Mutating a nanobody against a Bacteroidales pyrophosphokinase

A serine in a helix, just past a loop, lay at the centre of this binding site, with side chains from all three of the nanobody's CDRs gathered around it. The target was 2-amino-4-hydroxy-6-hydroxymethyldihydropteridine pyrophosphokinase from Bacteroidales, an enzyme of folate synthesis. All structures and binding effects described here were computed, and none was measured.

Target sequence: MHTQDISVVLSLGSNCGDRERSVGEAMTWLSGILGDYMESEIYETLPVGHSGANYMNAVVSGSYPGSLSDLEMACKEYERSCGRDEESRREKRVPVDVDIVMADGEILRSRDYACSFFQQGYRQLTDNEKAGR

Starting nanobody: QVQLQESGGGLVQPGGSLRLSCAASGSTFIPDIMGWYRQVPGKERELVATITRSGRTEFADSARGRFTISRGNAKNTVYLQMNNLKPEDTAVYYCWSVLHVGGVIETWGQGTQVTVSS

Folding the sequences together gives this model.
């Protein structure tokens, strides 16, 4: 039960199609549902395990007026609307991933949190926060 | 420089238990995350369990319900209690820590062999 906004940090990634556009469109969507929205640049990374195409990634943060499970559901629906299906999973194609890595200061995805694909963008947000205090 | 020292691996029968221990040295900072990965030869390391500084835990599906993880922040230690061990749990187990100080520093232990013989 949530009676106030939750603080979230999300990781975005795409390894197929127009990757930069896919990540950018997801960022635009999130900017419309998150308050106090902040975003990193979009950047390229090597896939984990060096298998498959390179990713384009970004990290965003903000406040969400609903529950964490509501946001998780919205992110999964967004992914599906962008072409995430059984075939894309089987072929290791990621049209766009939208994952919640942190909520209310707690790490929800330890492996993702430690990876460079997340930390590169997250550092940009924390550096901007220090500068903007 | 952080160093991780594992102990507690060994040979055990199916259904048995082992307790792995890992101590971090070389730093006074409390790691944000400590945990365990494992690796079967020829495959990628896979997450087994993690625990954050605040005590939030994360488990691989294969470990959930059989393994527990705890940490002692004062000594920068992490423990993996593995119960009801199966032959498929045979692997090298690596201690893992993450410290975020101006950037992420990942540290890995040398690994300890766990063998569940059938």
């Amino acid at each position: 039960m949530h009676t106030q906004d939750i603080s979230v940090v999300l990781s975005l990634g795409s390894n197929c199609g127009d990757r930069e556009r896919s990540v950018g469109e997801a960022m635009t969507w999130l900017s419309g549902i998150l308050g106090d929205y902040m975003e990193s640049e979009i950047y390229e990374t090597l896939p984990v395990g060096h298998s498959g195409a390179n990713y384009m990634n970004a990290v965003v943060s903000g406040s969400y007026p609903g529950s964490l499970s509501d946001l998780e559901m919205a992110c999964k629906e967004y992914e599906r609307s962008c072409g995430r299906d059984e075939e894309s999973r089987r072929e290791k194609r990621v049209p766009v991933d939208v994952d919640i890595v942190m909520a209310d200061g707690e790490i929800l995805r330890s492996r993702d949190y430690a990876c460079s694909f997340f930390q590169q963008g997250y550092r940009q947000l924390t550096d901007n926060e220090k500068a903007g205090r | 420089q952080v160093q991780l020292q594992e102990s507690g691996g060994g040979l055990v029968q199916p259904g048995g238990s082992l307790r792995l221990s890992c101590a971090a040295s070389g730093s006074t900072f409390i790691p944000d995350i400590m945990g365990w990965y494992r690796q079967v030869p020829g495959k990628e390391r896979e997450l087994v369990a993690t625990i954050t500084r605040s005590g939030r835990t994360e488990f691989a599906d294969s470990a959930r319900g059989r393994f527990t993880i705890s940490r002692g922040n004062a000594k920068n230690t992490v423990y993996l209690q593995m119960n009801n061990l199966k032959p498929e749990d045979t692997a090298v187990y690596y201690c893992w820590s993450v410290l975020h100080v101006g950037g992420v520093i990942e540290t890995w232990g040398q690994g300890t062999q766990v063998t569940v013989s059938s």

Residues are numbered sequentially along each chain, with no antibody numbering scheme. In the starting model, the central serine, target S110, was contacted by the nanobody's I33 in CDR1, T50 and E58 in CDR2, and W96 in CDR3. CDR2 also reached the target loop at E106 and L108, while CDR3 lay against the helical residues Y113, A114 and Q119. Every mutation was made in the nanobody and compared with the best design so far.

Round 1. S54Q was disfavored by the calculation. The CDR2 serine had formed a hydrogen bond with target E106, whereas the mutant could not be placed reliably on the target. Glutamine can also donate a hydrogen bond, but its longer side chain may have overshot a partner within serine's reach.

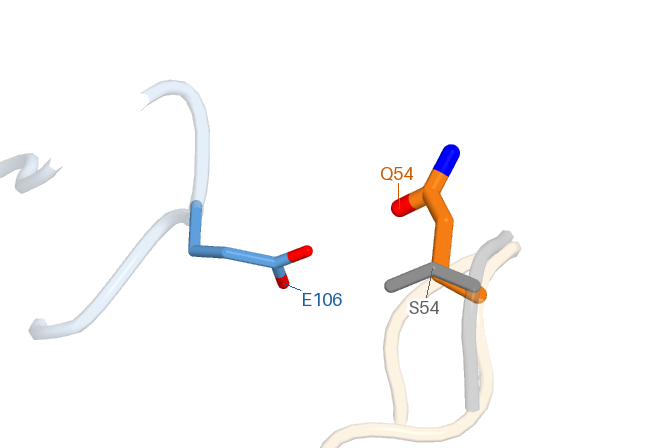
S54Q beside target E106, with the old side chain in gray, the new one in orange and target residues in blue. Each close-up shows one of several predicted models, with close polar atoms joined by dashes; the text follows the consensus of the predictions, so the two can differ.

Round 2. For I33E, the predicted effect was negative. This CDR1 isoleucine had packed against target I107, S110 and Y113, and no dependable binding mode emerged with glutamate. A charged group was probably a poor fit among these largely nonpolar contacts.

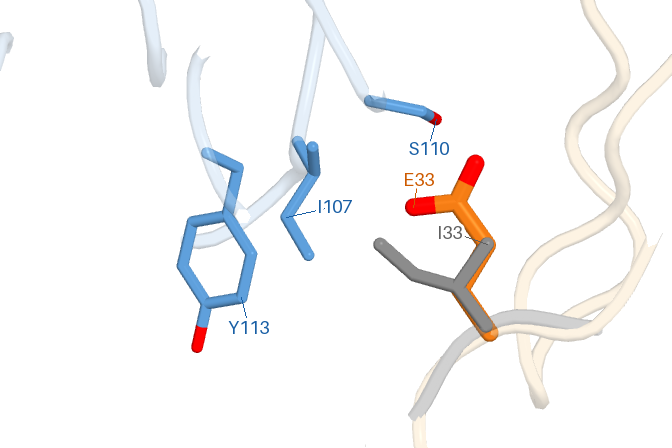
I33E, overlaid on the earlier pose, with target I107, S110 and Y113.

Round 3. With E58L, predicted affinity fell. The CDR2 glutamate had hydrogen-bonded to both the side chain and the backbone of target S110. A leucine side chain can do neither, which may explain why the mutant's position on the target was uncertain.

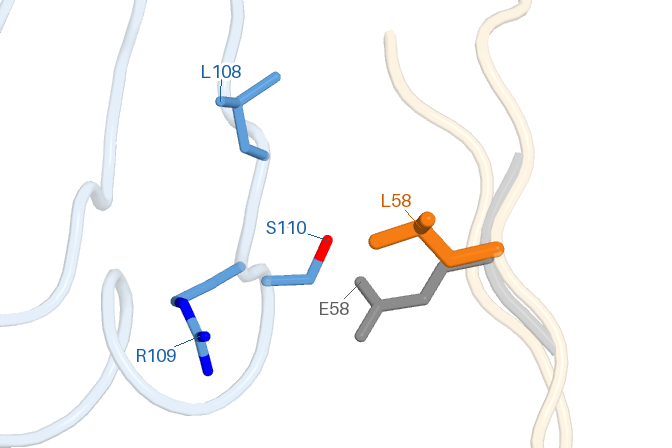
E58L, superposed on the earlier pose, near target L108, R109 and S110.

Round 4. R56W was predicted to be deleterious. The CDR2 arginine had rested against target L108, and the tryptophan variant gave no trustworthy complex. Tryptophan might seem a natural partner for leucine, but its rigid ring may not have fitted where a flexible arginine could lie.

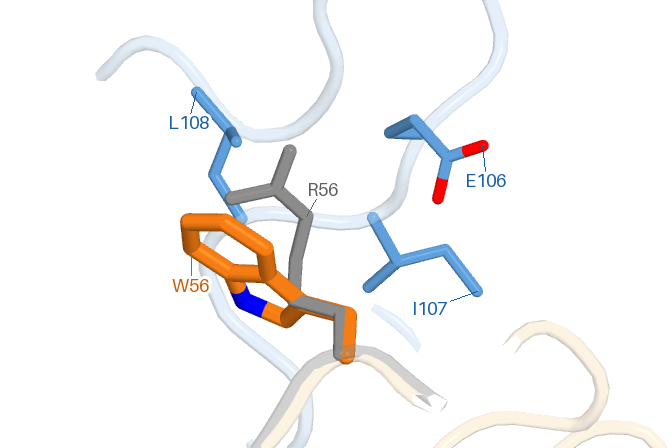
R56W, laid onto the earlier pose, with target E106, I107 and L108.

Round 5. The modelled interface deteriorated with E58D, and the binding mode became unclear. Aspartate kept the negative charge but was one methylene shorter, plausibly too short to reproduce glutamate's hydrogen bonds to target S110. Charge alone did not seem to suffice.

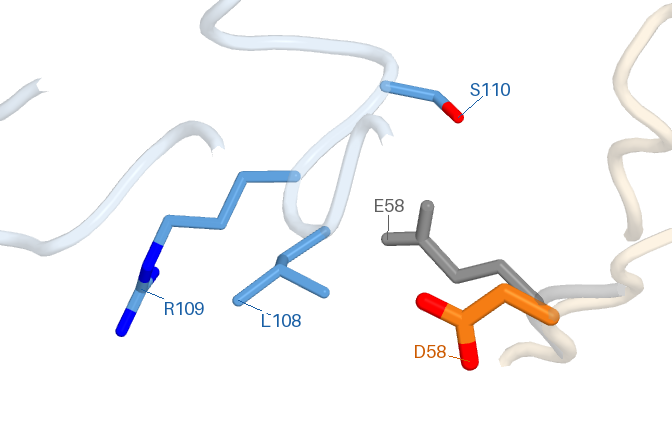
E58D, overlaid on the earlier pose, beside target L108, R109 and S110.

Round 6. The calculation disfavored S54N. In place of a complex with serine bonded to target E106, it gave no convincing arrangement. Both amides had now fared worse here, suggesting that a compact hydroxyl suited this spot better than a larger polar group.

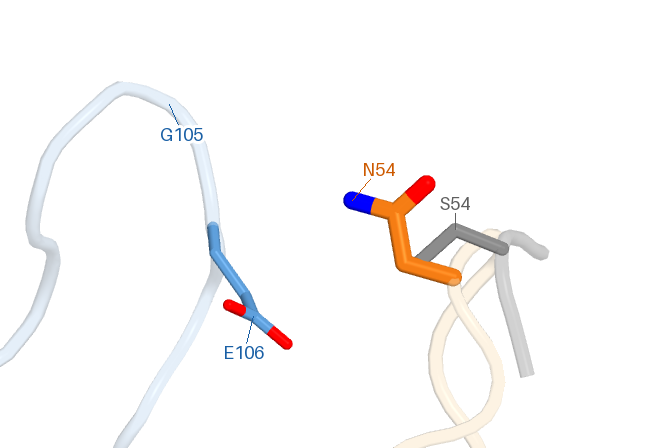
S54N with target G105 and E106.

Round 7. T50S was predicted to be beneficial. Threonine in CDR2 had both hydrogen-bonded to target S110 and packed against it; serine kept the bond and gave up the packing. Removing the methyl group may have eased crowding at the centre of the site. This mutant became the best design so far.

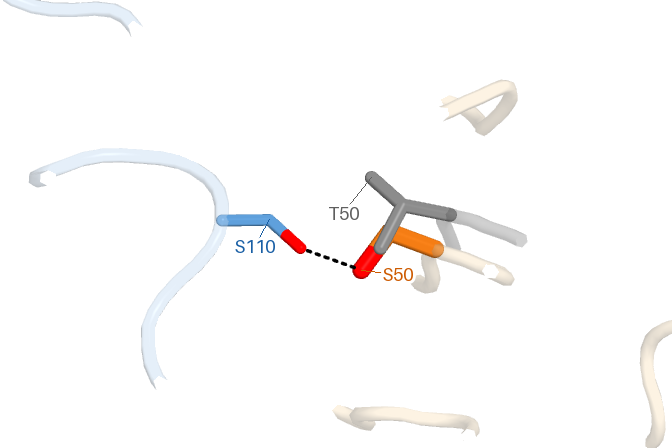
T50S next to target S110.

Round 8. E58Q had a strongly negative predicted effect. In the T50S design, glutamate lay against target R109 as well as bonding to the side chain and backbone of S110. Glutamine, though nearly identical in shape, yielded no reliable complex. Taken with the aspartate result, this suggested that the position needed both a carboxylate and the length to deliver it.

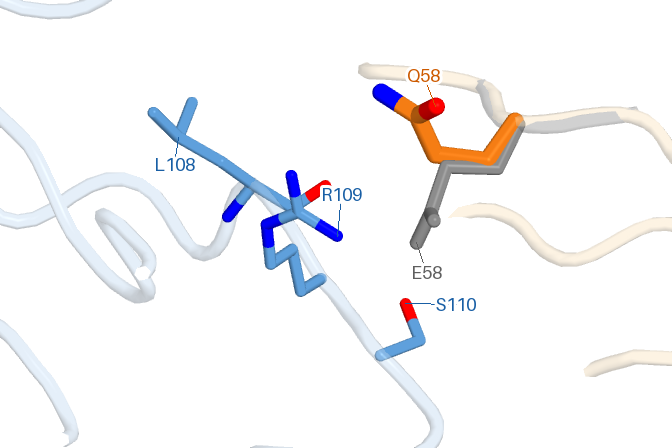
E58Q, superposed on the earlier pose, with target L108, R109 and S110.

Round 9. Predicted affinity fell sharply with I33L. Isoleucine's contacts with target I107, S110 and Y113 gave way to an unresolved binding mode. Leucine is just as large and similarly hydrophobic, but branches one carbon farther from the backbone, so shape probably mattered along with polarity.

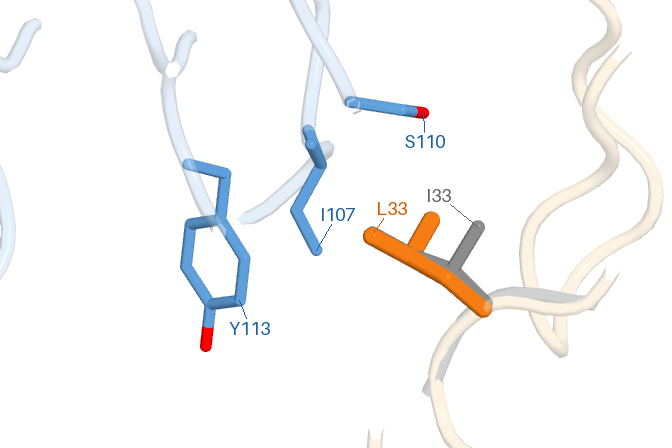
I33L, laid onto the earlier pose, among target I107, S110 and Y113.

Round 10. E58G was heavily disfavored by the calculation. Glycine removed the side chain that had touched target R109 and bonded to S110, and the nanobody found no well-defined placement. Since glycine adds no bulk, the loss of those interactions or added backbone flexibility was a likelier cause than a clash.

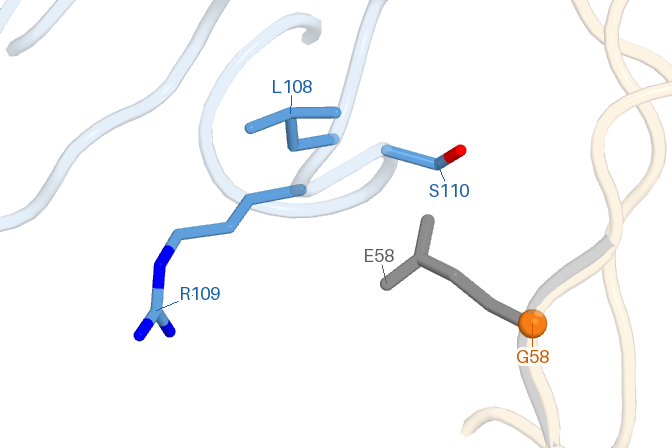
E58G, overlaid on the earlier pose, near target L108, R109 and S110.

Round 11. For G103Y, the predicted effect was positive. This CDR3 glycine had made no consistent contact with the target, and tyrosine only grazed target R123. So faint a contact did not explain the gain, although replacing glycine may have steadied the loop. The mutation was kept, making T50S+G103Y the best design so far.

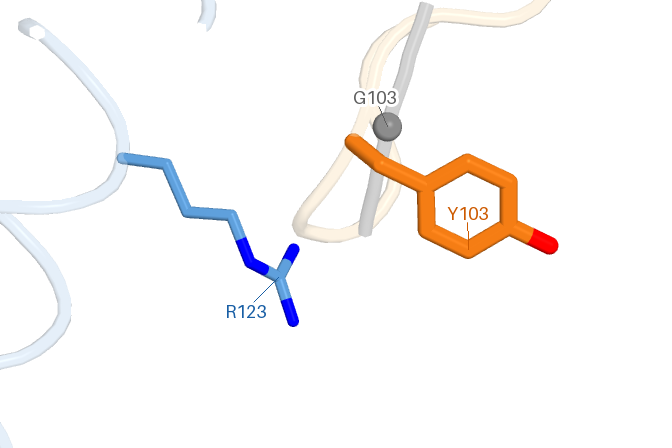
G103Y and target R123.

Round 12. H100D raised predicted affinity. The CDR3 histidine had packed against target Y113 and hydrogen-bonded to Q119. Aspartate exchanged these contacts for a hydrogen bond to Y113 and a salt bridge with R123. Pairing a carboxylate with the target's positive charge probably outweighed what was lost, and T50S+G103Y+H100D was carried forward.

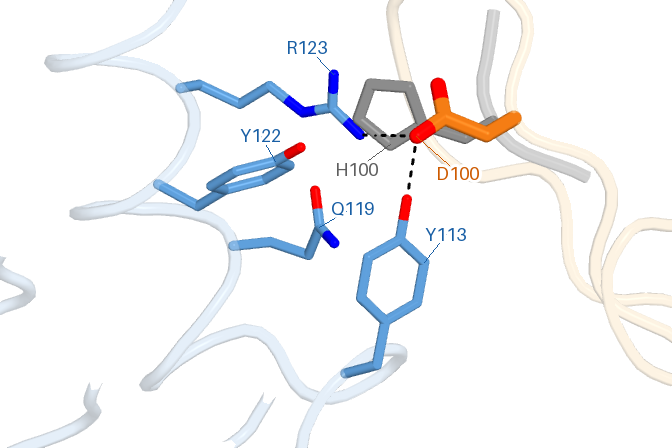
H100D with target Y113, Q119, Y122 and R123.

Round 13. With S50Q, the modelled interface deteriorated severely. Serine had hydrogen-bonded to target S110, while glutamine left the complex poorly defined. Serine had now outperformed both threonine and glutamine, consistent with a space that had little room for more than a hydroxyl.

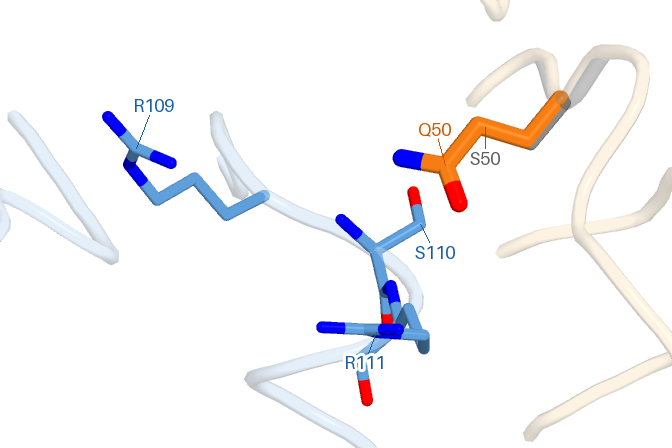
S50Q, superposed on the earlier pose, beside target R109, S110 and R111.

Round 14. I33R was predicted to be highly deleterious. Isoleucine, by now touching target I107 and S110 but no longer Y113, was replaced by a long, charged side chain, and no credible binding mode remained. Neither sign of charge had suited the position, as would be expected of a snug, nonpolar contact.

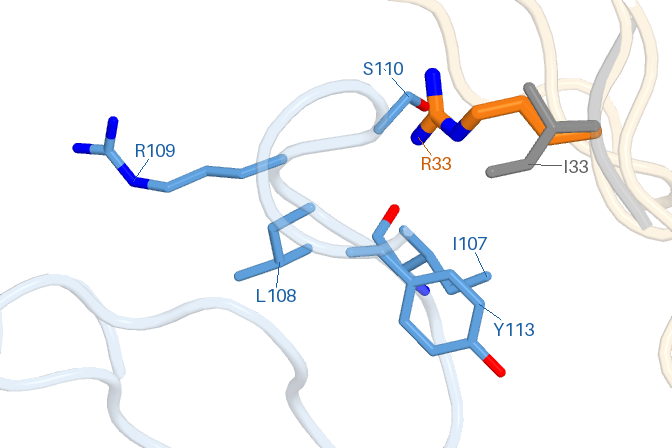
I33R, laid onto the earlier pose, with target I107, L108, R109, S110 and Y113.

Round 15. I33V was predicted to be roughly neutral. Valine stayed against target S110 but lost isoleucine's contact with I107. Elsewhere, nanobody V98 gained packing against target Y113, while W96 lost its contact with target A114. Valine shares isoleucine's branching at the beta carbon, which may be why it was tolerated when leucine was not. With no clear gain, I33 was retained.

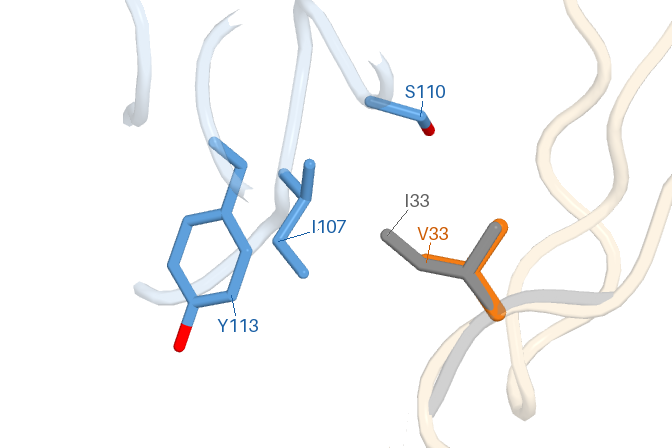
I33V with target I107, S110 and Y113.

The best design overall was T50S+G103Y+H100D. The calculation favored it by a wide margin over the starting nanobody, although its modelled interface carried only moderate confidence.

Final nanobody: QVQLQESGGGLVQPGGSLRLSCAASGSTFIPDIMGWYRQVPGKERELVASITRSGRTEFADSARGRFTISRGNAKNTVYLQMNNLKPEDTAVYYCWSVLDVGYVIETWGQGTQVTVSS

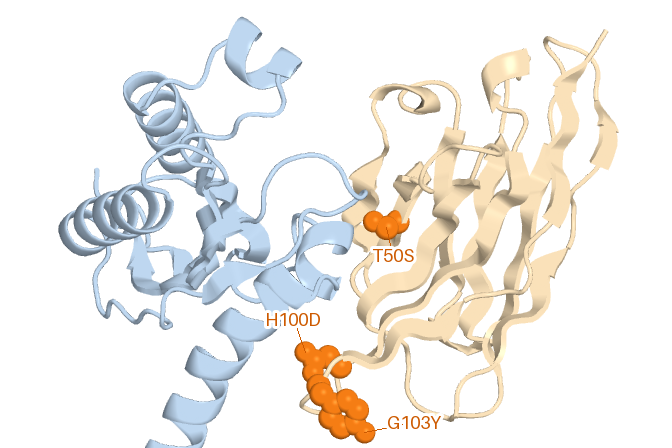
The whole final complex, with the target in pale blue, the nanobody in pale orange and the side chains that differ from the start as orange spheres.

Against this target, the predictions favored a close fit around S110: a small hydroxyl at nanobody position 50, glutamate at 58 and a beta-branched hydrophobic residue, isoleucine or valine, at 33. Along the target loop, they favored keeping serine at 54 for target E106 and arginine at 56 against target L108. In CDR3, they favored aspartate at 100, bonding to target Y113 and R123, and tyrosine over glycine at 103, though Y103 had no steady target contact in the final model.

Other nanobody contacts were present but untested: W96, V98 and E106 against target A114, V104 against Q119, the G102 backbone bonded to R123, and framework E44 against G49. The changes to avoid, according to the predictions, were charge or leucine at 33, larger side chains at 50 and 54, tryptophan at 56, and shortening or neutralizing the glutamate at 58.